Client: Which surface of Gp28 does this 72-residue minibinder cover?

Target sequence: MAATLKLGTKIPGTSAEGNITTLWVPTIANIKAPTLDELNAGTDISNYVMLGGWSFSPSQDSVSDQRENTTQDFGAPGRKSAGDISIEVIDNTNTEHQDQNEAVTLMAENNEGFIVRRRGMATDAPLAAGQKLTVVAVRCGEKQVINPDANTMIRSKIPLFAKAPGWESETAAIAAPAAGKTGA

Starting binder sequence: SFNFNYFYVAAKLAGLTQKQRNKFLLLIQRLQNEGASFREVQRRLRRFVRKNGSPEQERRYRRYMREFLRSQ

Co-folded model of the target and the binder:
């Protein structure tokens, strides 16, 4: 028998629920390689973020490539756009839990920082070098109060606006620790 | 643009406990609601750390705030 391509291999998947970590980070020097020090200075907001509450759908234009030797239209990847960005979070304003309200307090209108997301590992898994991240540099807009439906939590949607240095869609990784001397 | 994040991070790195940071967060919310100036925010948050934290925590808080402001 000649060798044949193996077909139909089953590929396991992982549930999203409980396997996403979201951080609000004030400073990242290189968004392609956030450091552990930068990330550890951030705030874990995972427990505020509603399931499905992160909205980030960057798009990419196509560049037209029409050649005289064919009637087929070809294309190449072009300019990238962040699109509409938002995050829906628990909002404890005016409640008995208002001292546990980091997301809406720190992500106030005009505040700048970085949304960092890690998926595919338990929410509380320790941060470590090499883990793949989404990183988005943003300026926060005015929060939008969400009308509650029956049996829903009180929450708000924070619109986000991409800014320099831009974003990495799971194309960043936590930097390896610097070799040698510790800082003072 | 006025960013409360650096103050909260400085409190965390200074070693304030979660309970202390919860109270710190309430003060941040009040300052936001008052529209307090940067200098007033700086003064009131430092005073909070002095009154509610240890002397070592206050020294660390001040050091981190200097580093953050210098990096601006």
């Amino acid at each position: 028998m000649a060798a044949t391509l193996k077909l139909g291999t089953k590929i396991p998947g992982t549930s999203a629920e409980g396997n996403i970590t979201t951080l609000w980070v004030p400073t990242i020097a290189n968004i392609k390689a956030p450091t552990l020090d930068e990330l550890n200075a951030g705030t874990d907001i995972s427990n505020y973020v509603m399931l499905g509450g992160w909205s980030f759908s960057p798009s990419q234009d196509s560049v037209s490539d029409q050649r005289e030797n064919t009637t087929q239209d070809f294309g190449a990847p072009g300019r990238k756009s962040a699109g509409d960005i938002s995050i829906e979070v628990i909002d404890n304003t005016n409640t008995e839990h208002q001292d546990q309200n980091e997301a809406v307090t720190l992500m106030a209108e005009n505040n700048e920082g970085f949304i960092v997301r890690r998926r595919g590992m338990a929410t509380d898994a320790p941060l470590a070098a090499g883990q793949k991240l989404t990183v988005v540099a943003v300026r926060c807009g005015e929060k939008q109060v969400i009308n509650p439906d029956a049996n829903t939590m009180i929450r708000s949607k924070i619109p986000l606006f991409a800014k320099a240095p831009g974003w990495e869609s799971e194309t960043a990784a936590i930097a390896a620790p610097a070799a040698g001397k510790t800082g003072a | 643009s006025f960013n409360f994040n650096y103050f909260y991070v400085a409190a965390k790195l200074a070693g304030l406990t979660q309970k202390q940071r919860n109270k710190f967060l309430l003060l941040i919310q009040r300052l936001q609601n008052e529209g307090a100036s940067f200098r007033e925010v700086q003064r009131r948050l430092r005073r909070f750390v002095r009154k509610n934290g240890s002397p070592e925590q206050e020294r660390r808080y001040r050091r981190y705030m200097r580093e953050f402001l210098r990096s601006q």

Consultant: It covers two adjoining patches. Binder helix 1 and the loop before it meet the target's W24, P26, T27, N40 to G42, N111 and E112. Helix 2 follows a largely polar, acidic loop and helix running from target Q98 to L106, which helix 1 also reaches. All structures and binding changes here are computed predictions, not experimental observations.

Client: What does N3K do, in the binder's opening loop?

Consultant: It is expected to reduce affinity, so the starting sequence remains the working design. Binder N3 rests against target N111 and hydrogen-bonds to the backbone of target E112. The lysine variant has no reliable pose, but a long, flexible amine may be a poor substitute for that short amide.

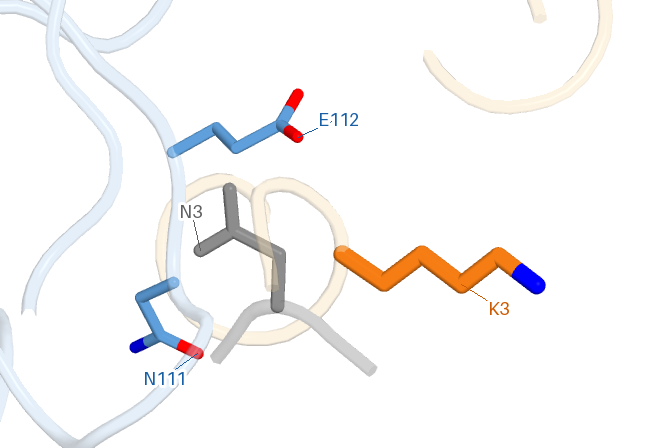
N3K laid onto the earlier design's pose near target N111 and E112, with the old side chain gray, the new one orange and target residues blue. The close-ups each come from a single predicted structure, whose polar contacts are dashed; the text follows the consensus of the predictions, so the two can differ.

Client: And L25F, in helix 2?

Consultant: This variant is predicted to bind much more weakly. Binder L25 lies against target N101, E102 and T105. With phenylalanine the binder cannot be placed with confidence; the rigid ring is plausibly too bulky for that space.

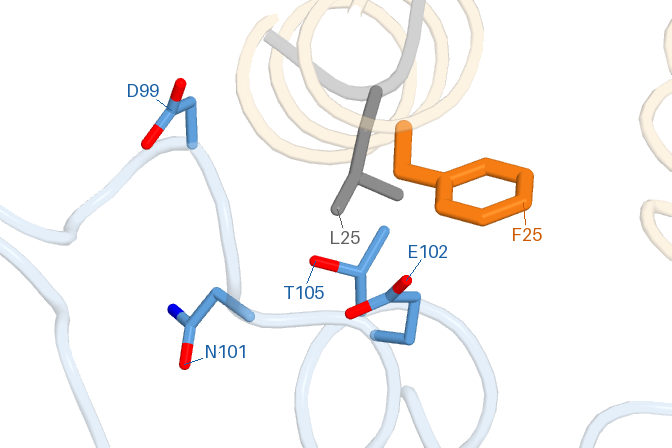
L25F with target D99, N101, E102 and T105.

Client: How does N5V fare, in helix 1?

Consultant: It is computed to be strongly unfavorable. In this working design, binder N5 both touches and hydrogen-bonds to target W24. Valine's side chain cannot make that bond, which may be the cost here, though there is no dependable pose to confirm it.

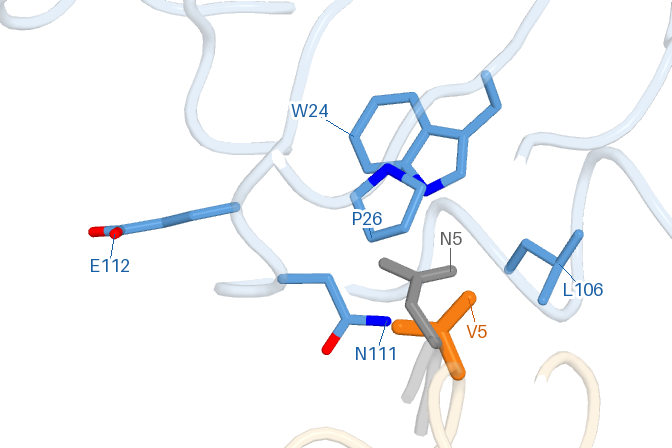
N5V with target W24, P26, L106, N111 and E112.

Client: What about Q29H, in helix 2?

Consultant: That is expected to hurt. Binder Q29 hydrogen-bonds to both the backbone of target Q98 and target T105, linking the target's loop and helix. Histidine's contacts are uncertain, but its shorter, stiffer side chain may fail to reach both partners.

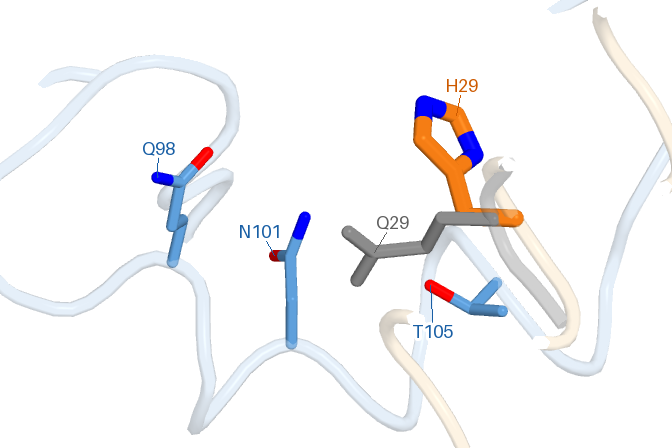
Q29H with target Q98, N101 and T105.

Client: Back at binder position 25, what does L25H give?

Consultant: A large drop in affinity is predicted. No convincing arrangement replaces the leucine's fit against target N101, E102 and T105. Histidine is more polar than phenylalanine yet also fares badly, which suggests that a flat ring is the wrong shape here.

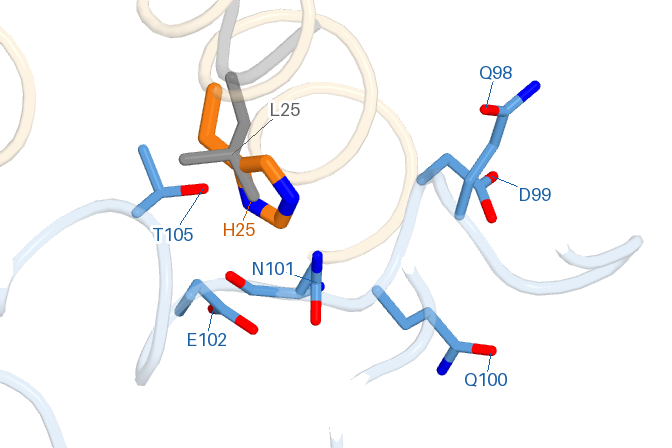
L25H with target Q98 to E102 and T105.

Client: And Q18M, earlier in helix 2?

Consultant: It is computed to be unfavorable. Binder Q18 only grazes target E102, and the methionine variant has no trustworthy pose, so the contacts do not explain the loss.

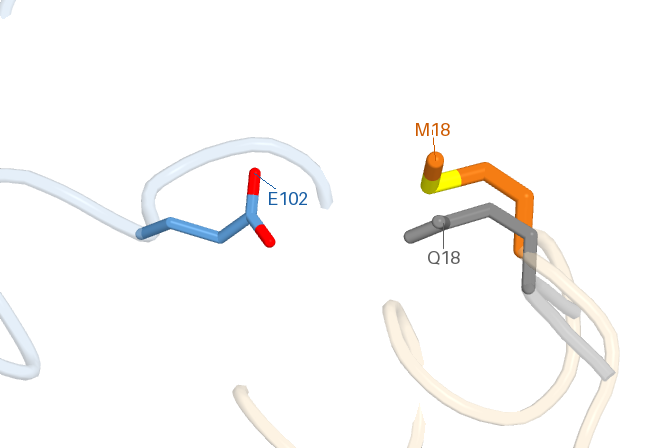
Q18M with target E102.

Client: What happens with N22Y, a turn further along?

Consultant: The variant is predicted to bind more weakly. Binder N22 sits against target D99, while the tyrosine's placement is unresolved. A large, uncharged ring may be a poor match for this acidic loop.

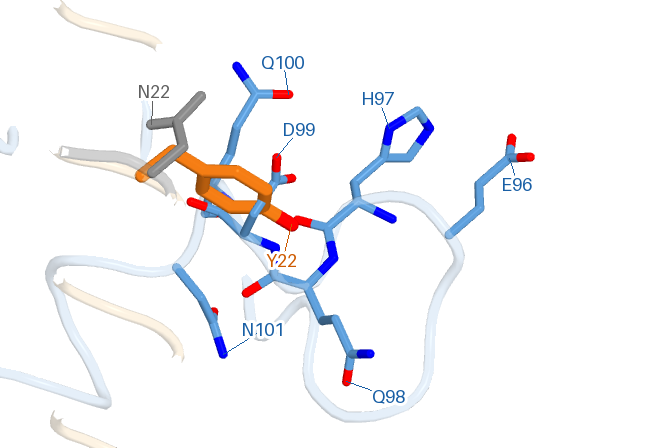
N22Y laid onto the earlier design's pose, with target E96 to N101.

Client: And N22R, at the same position?

Consultant: It is expected to enhance affinity greatly, and it becomes the working design. Arginine keeps the contact with target D99, forms a salt bridge to it and also reaches target Q100. Length and positive charge probably both suit this loop. Elsewhere, the backbone of binder F4 gains a hydrogen bond to target N111, and binder N5 meets target L106.

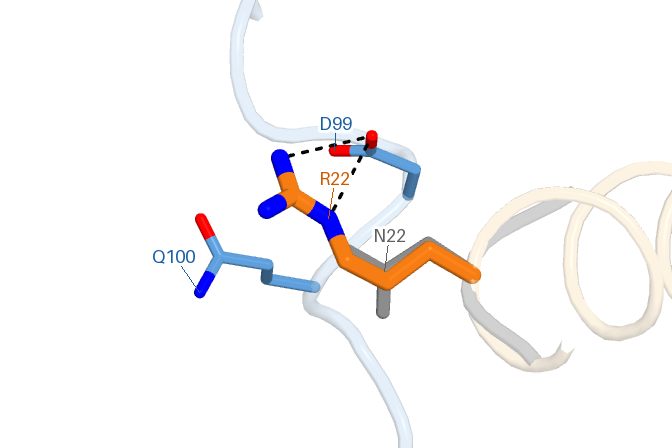
N22R with target D99 and Q100.

Client: What does Y6R do, in helix 1?

Consultant: That is expected to hurt badly. Binder Y6 lies against target P26, whereas arginine finds no lasting partner. Aromatic rings pack well on proline, so losing that pairing is a likely cause. Binder N3 and F4 also lose their hydrogen bonds to target E112 and N111, and new ones from binder S1 and N5 to target E109 and W24 apparently do not compensate.

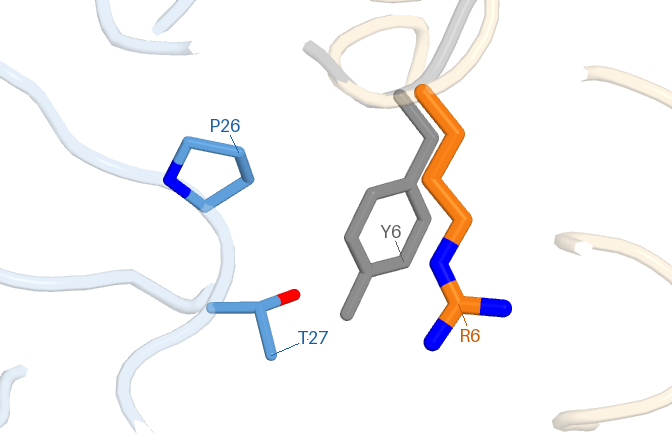
Y6R with target P26 and T27.

Client: How about V9A, in the same helix?

Consultant: It is computed to be favorable, so the working design is now N22R+V9A. Valine touches target P26 and A41, and alanine keeps only A41. However, binder N5 and F68, the latter in helix 4, now reach target P26, while N5 leaves target L106. The smaller side chain may let these residues settle around the proline.

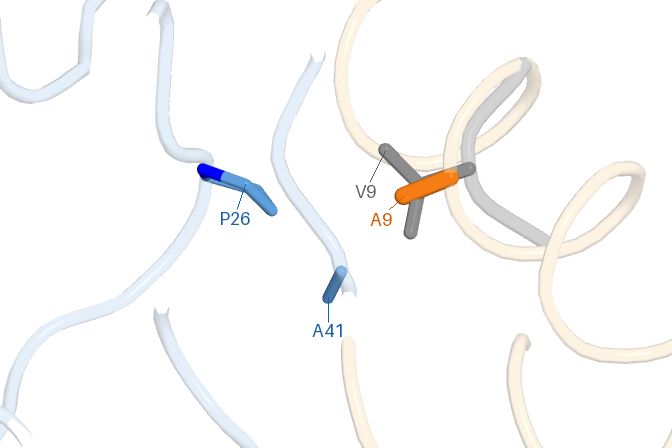
V9A with target P26 and A41.

Client: And Q42D, in binder helix 3?

Consultant: Predicted binding is about the same, and the mutation is not kept. Neither glutamine nor aspartate makes a persistent contact with the target, which fits that indifference.

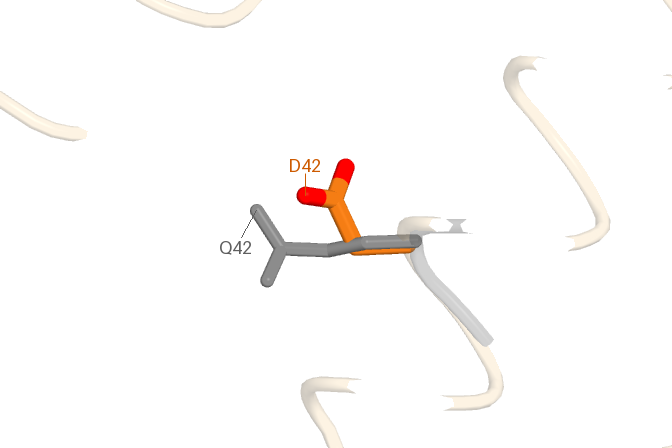
Q42D, with no target residue near enough to be drawn.

Client: What about F2Y, in the opening loop?

Consultant: It is computed to be neutral, so binder F2 stays. Either ring just brushes target N111, and the added hydroxyl gains no partner on the target.

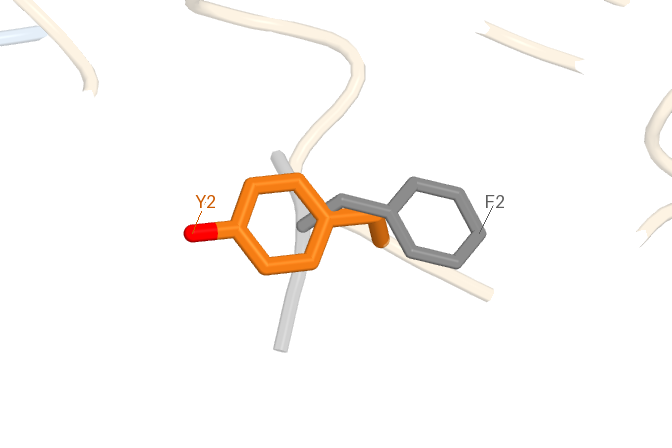
F2Y, with no target residue close enough to appear.

Client: What does R22Y do to the working design?

Consultant: It is expected to reduce affinity sharply. Tyrosine touches target Q98 and D99 and hydrogen-bonds to Q98, but gives up the salt bridge and the contact with target Q100. Other contacts shift too, with binder K12 leaving target A41, for example. Tyrosine now trails both asparagine and arginine at this position, so a new hydrogen bond need not mean a better design.

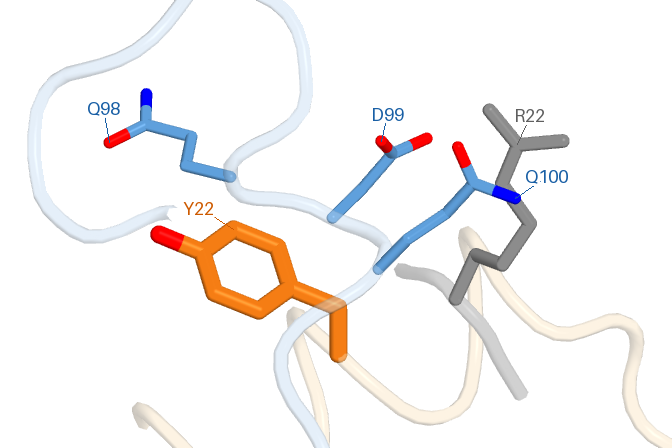
R22Y with target Q98, D99 and Q100.

Client: And L25I, in helix 2?

Consultant: Little change in affinity is expected, and leucine is retained. Isoleucine keeps the contacts with target E102, T105 and L106, losing only N101. Set beside the phenylalanine and histidine variants, this suggests that a medium-sized aliphatic side chain matters more than its exact branching.

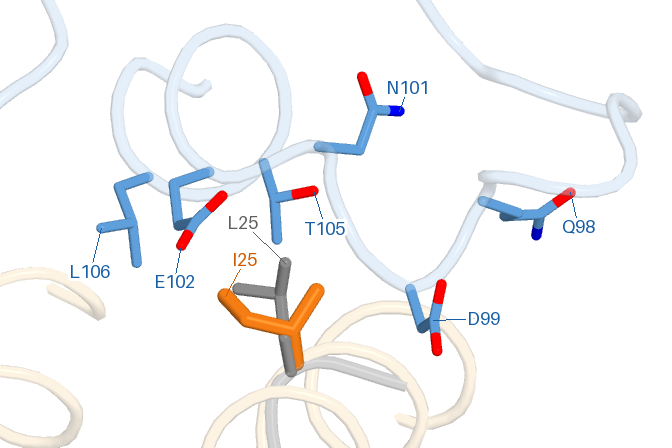
L25I with target Q98, D99, N101, E102, T105 and L106.

Client: How does N5V fare on top of N22R+V9A?

Consultant: Here it is predicted to bind about as tightly as the working design, and it is not adopted. Valine lies against target W24 and P26 just as asparagine does. In the starting design, where this mutation is strongly unfavorable, binder N5 hydrogen-bonds to target W24. The working design lacks that bond, so there may be less to lose. A mutation's effect can depend on the rest of the sequence.

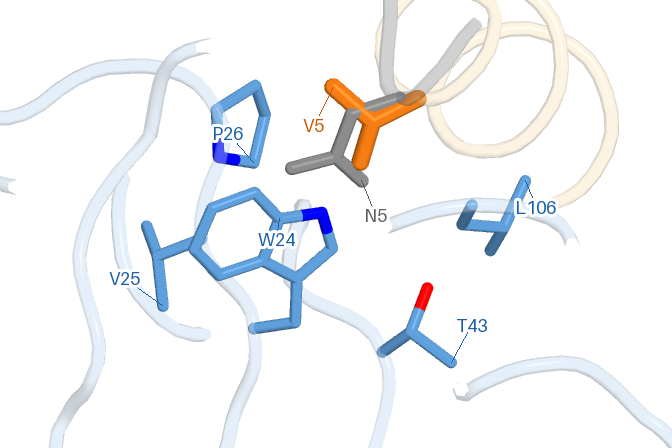
N5V with target W24, V25, P26, T43 and L106.

Client: What about Y8F, in helix 1?

Consultant: It is expected neither to help nor to hurt, and tyrosine stays. The ring still rests on target E102 and L106 without the hydrogen bond to E102, so the hydroxyl seems dispensable. Binder R22 also loses its salt bridge to target D99, a caution against crediting that bridge alone for arginine's benefit.

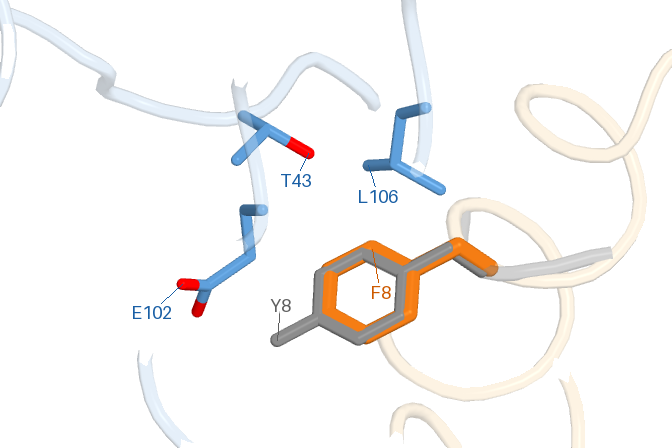
Y8F with target T43, E102 and L106.

Client: And I28F, in helix 2?

Consultant: Much weaker binding is predicted. Both side chains touch target T105, but helix 1 rearranges: binder N5 moves from target P26 to L106, binder F4 loses its backbone bond to target N111, and binder K12 comes off target A41. The larger ring may push the binder out of its preferred seating.

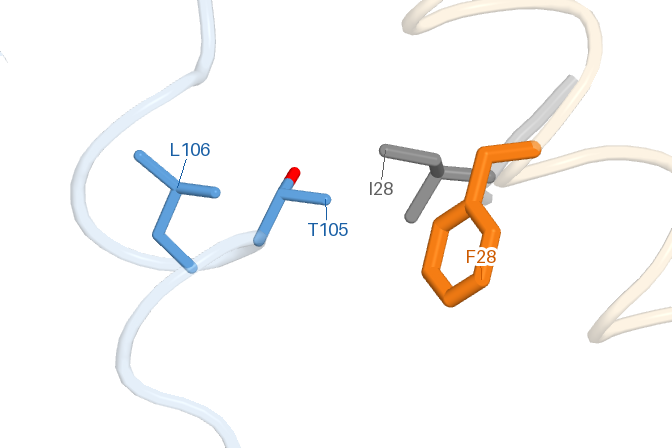
I28F with target T105 and L106.

Client: Which design comes out best overall?

Consultant: N22R+V9A, which is predicted to bind far more tightly than the start and has a confidently modelled interface.

Final sequence: SFNFNYFYAAAKLAGLTQKQRRKFLLLIQRLQNEGASFREVQRRLRRFVRKNGSPEQERRYRRYMREFLRSQ

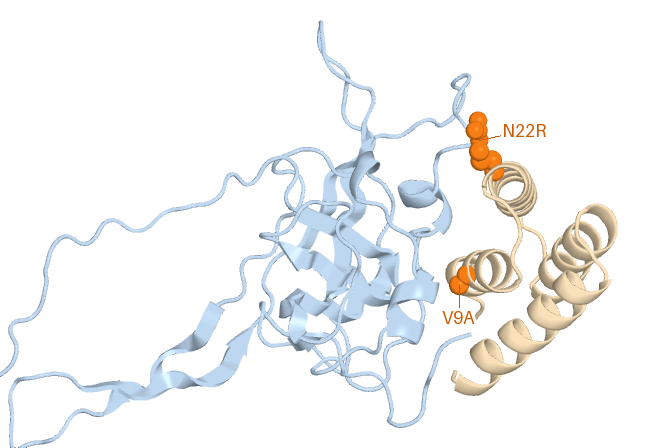
The whole final complex, with the target pale blue, the binder pale orange and the N22R and V9A side chains as orange spheres.

Client: What does this target want from a binder, then?

Consultant: On helix 2, the predictions favor arginine at binder position 22, facing target D99 and Q100. They also favor leucine or isoleucine at 25 and isoleucine at 28, both against target T105, and glutamine at 29 to bridge target Q98 and T105.

At the other patch, they favor tyrosine at binder position 6 on target P26, a small alanine at 9 beside target A41, and asparagine at 3 near target E112. Either tyrosine or phenylalanine serves at binder position 8. Binder K12 and Q32 hydrogen-bond to the target's backbone, though no variant tests them.

The predictions argue against the rings tried at binder positions 22, 25, 28 and 29, and against methionine at 18. Positive charge is not a general remedy, since it is computed to be unfavorable at 3 and 6. At binder position 5, asparagine is the safer choice, because valine is tolerated in only one of the two backgrounds.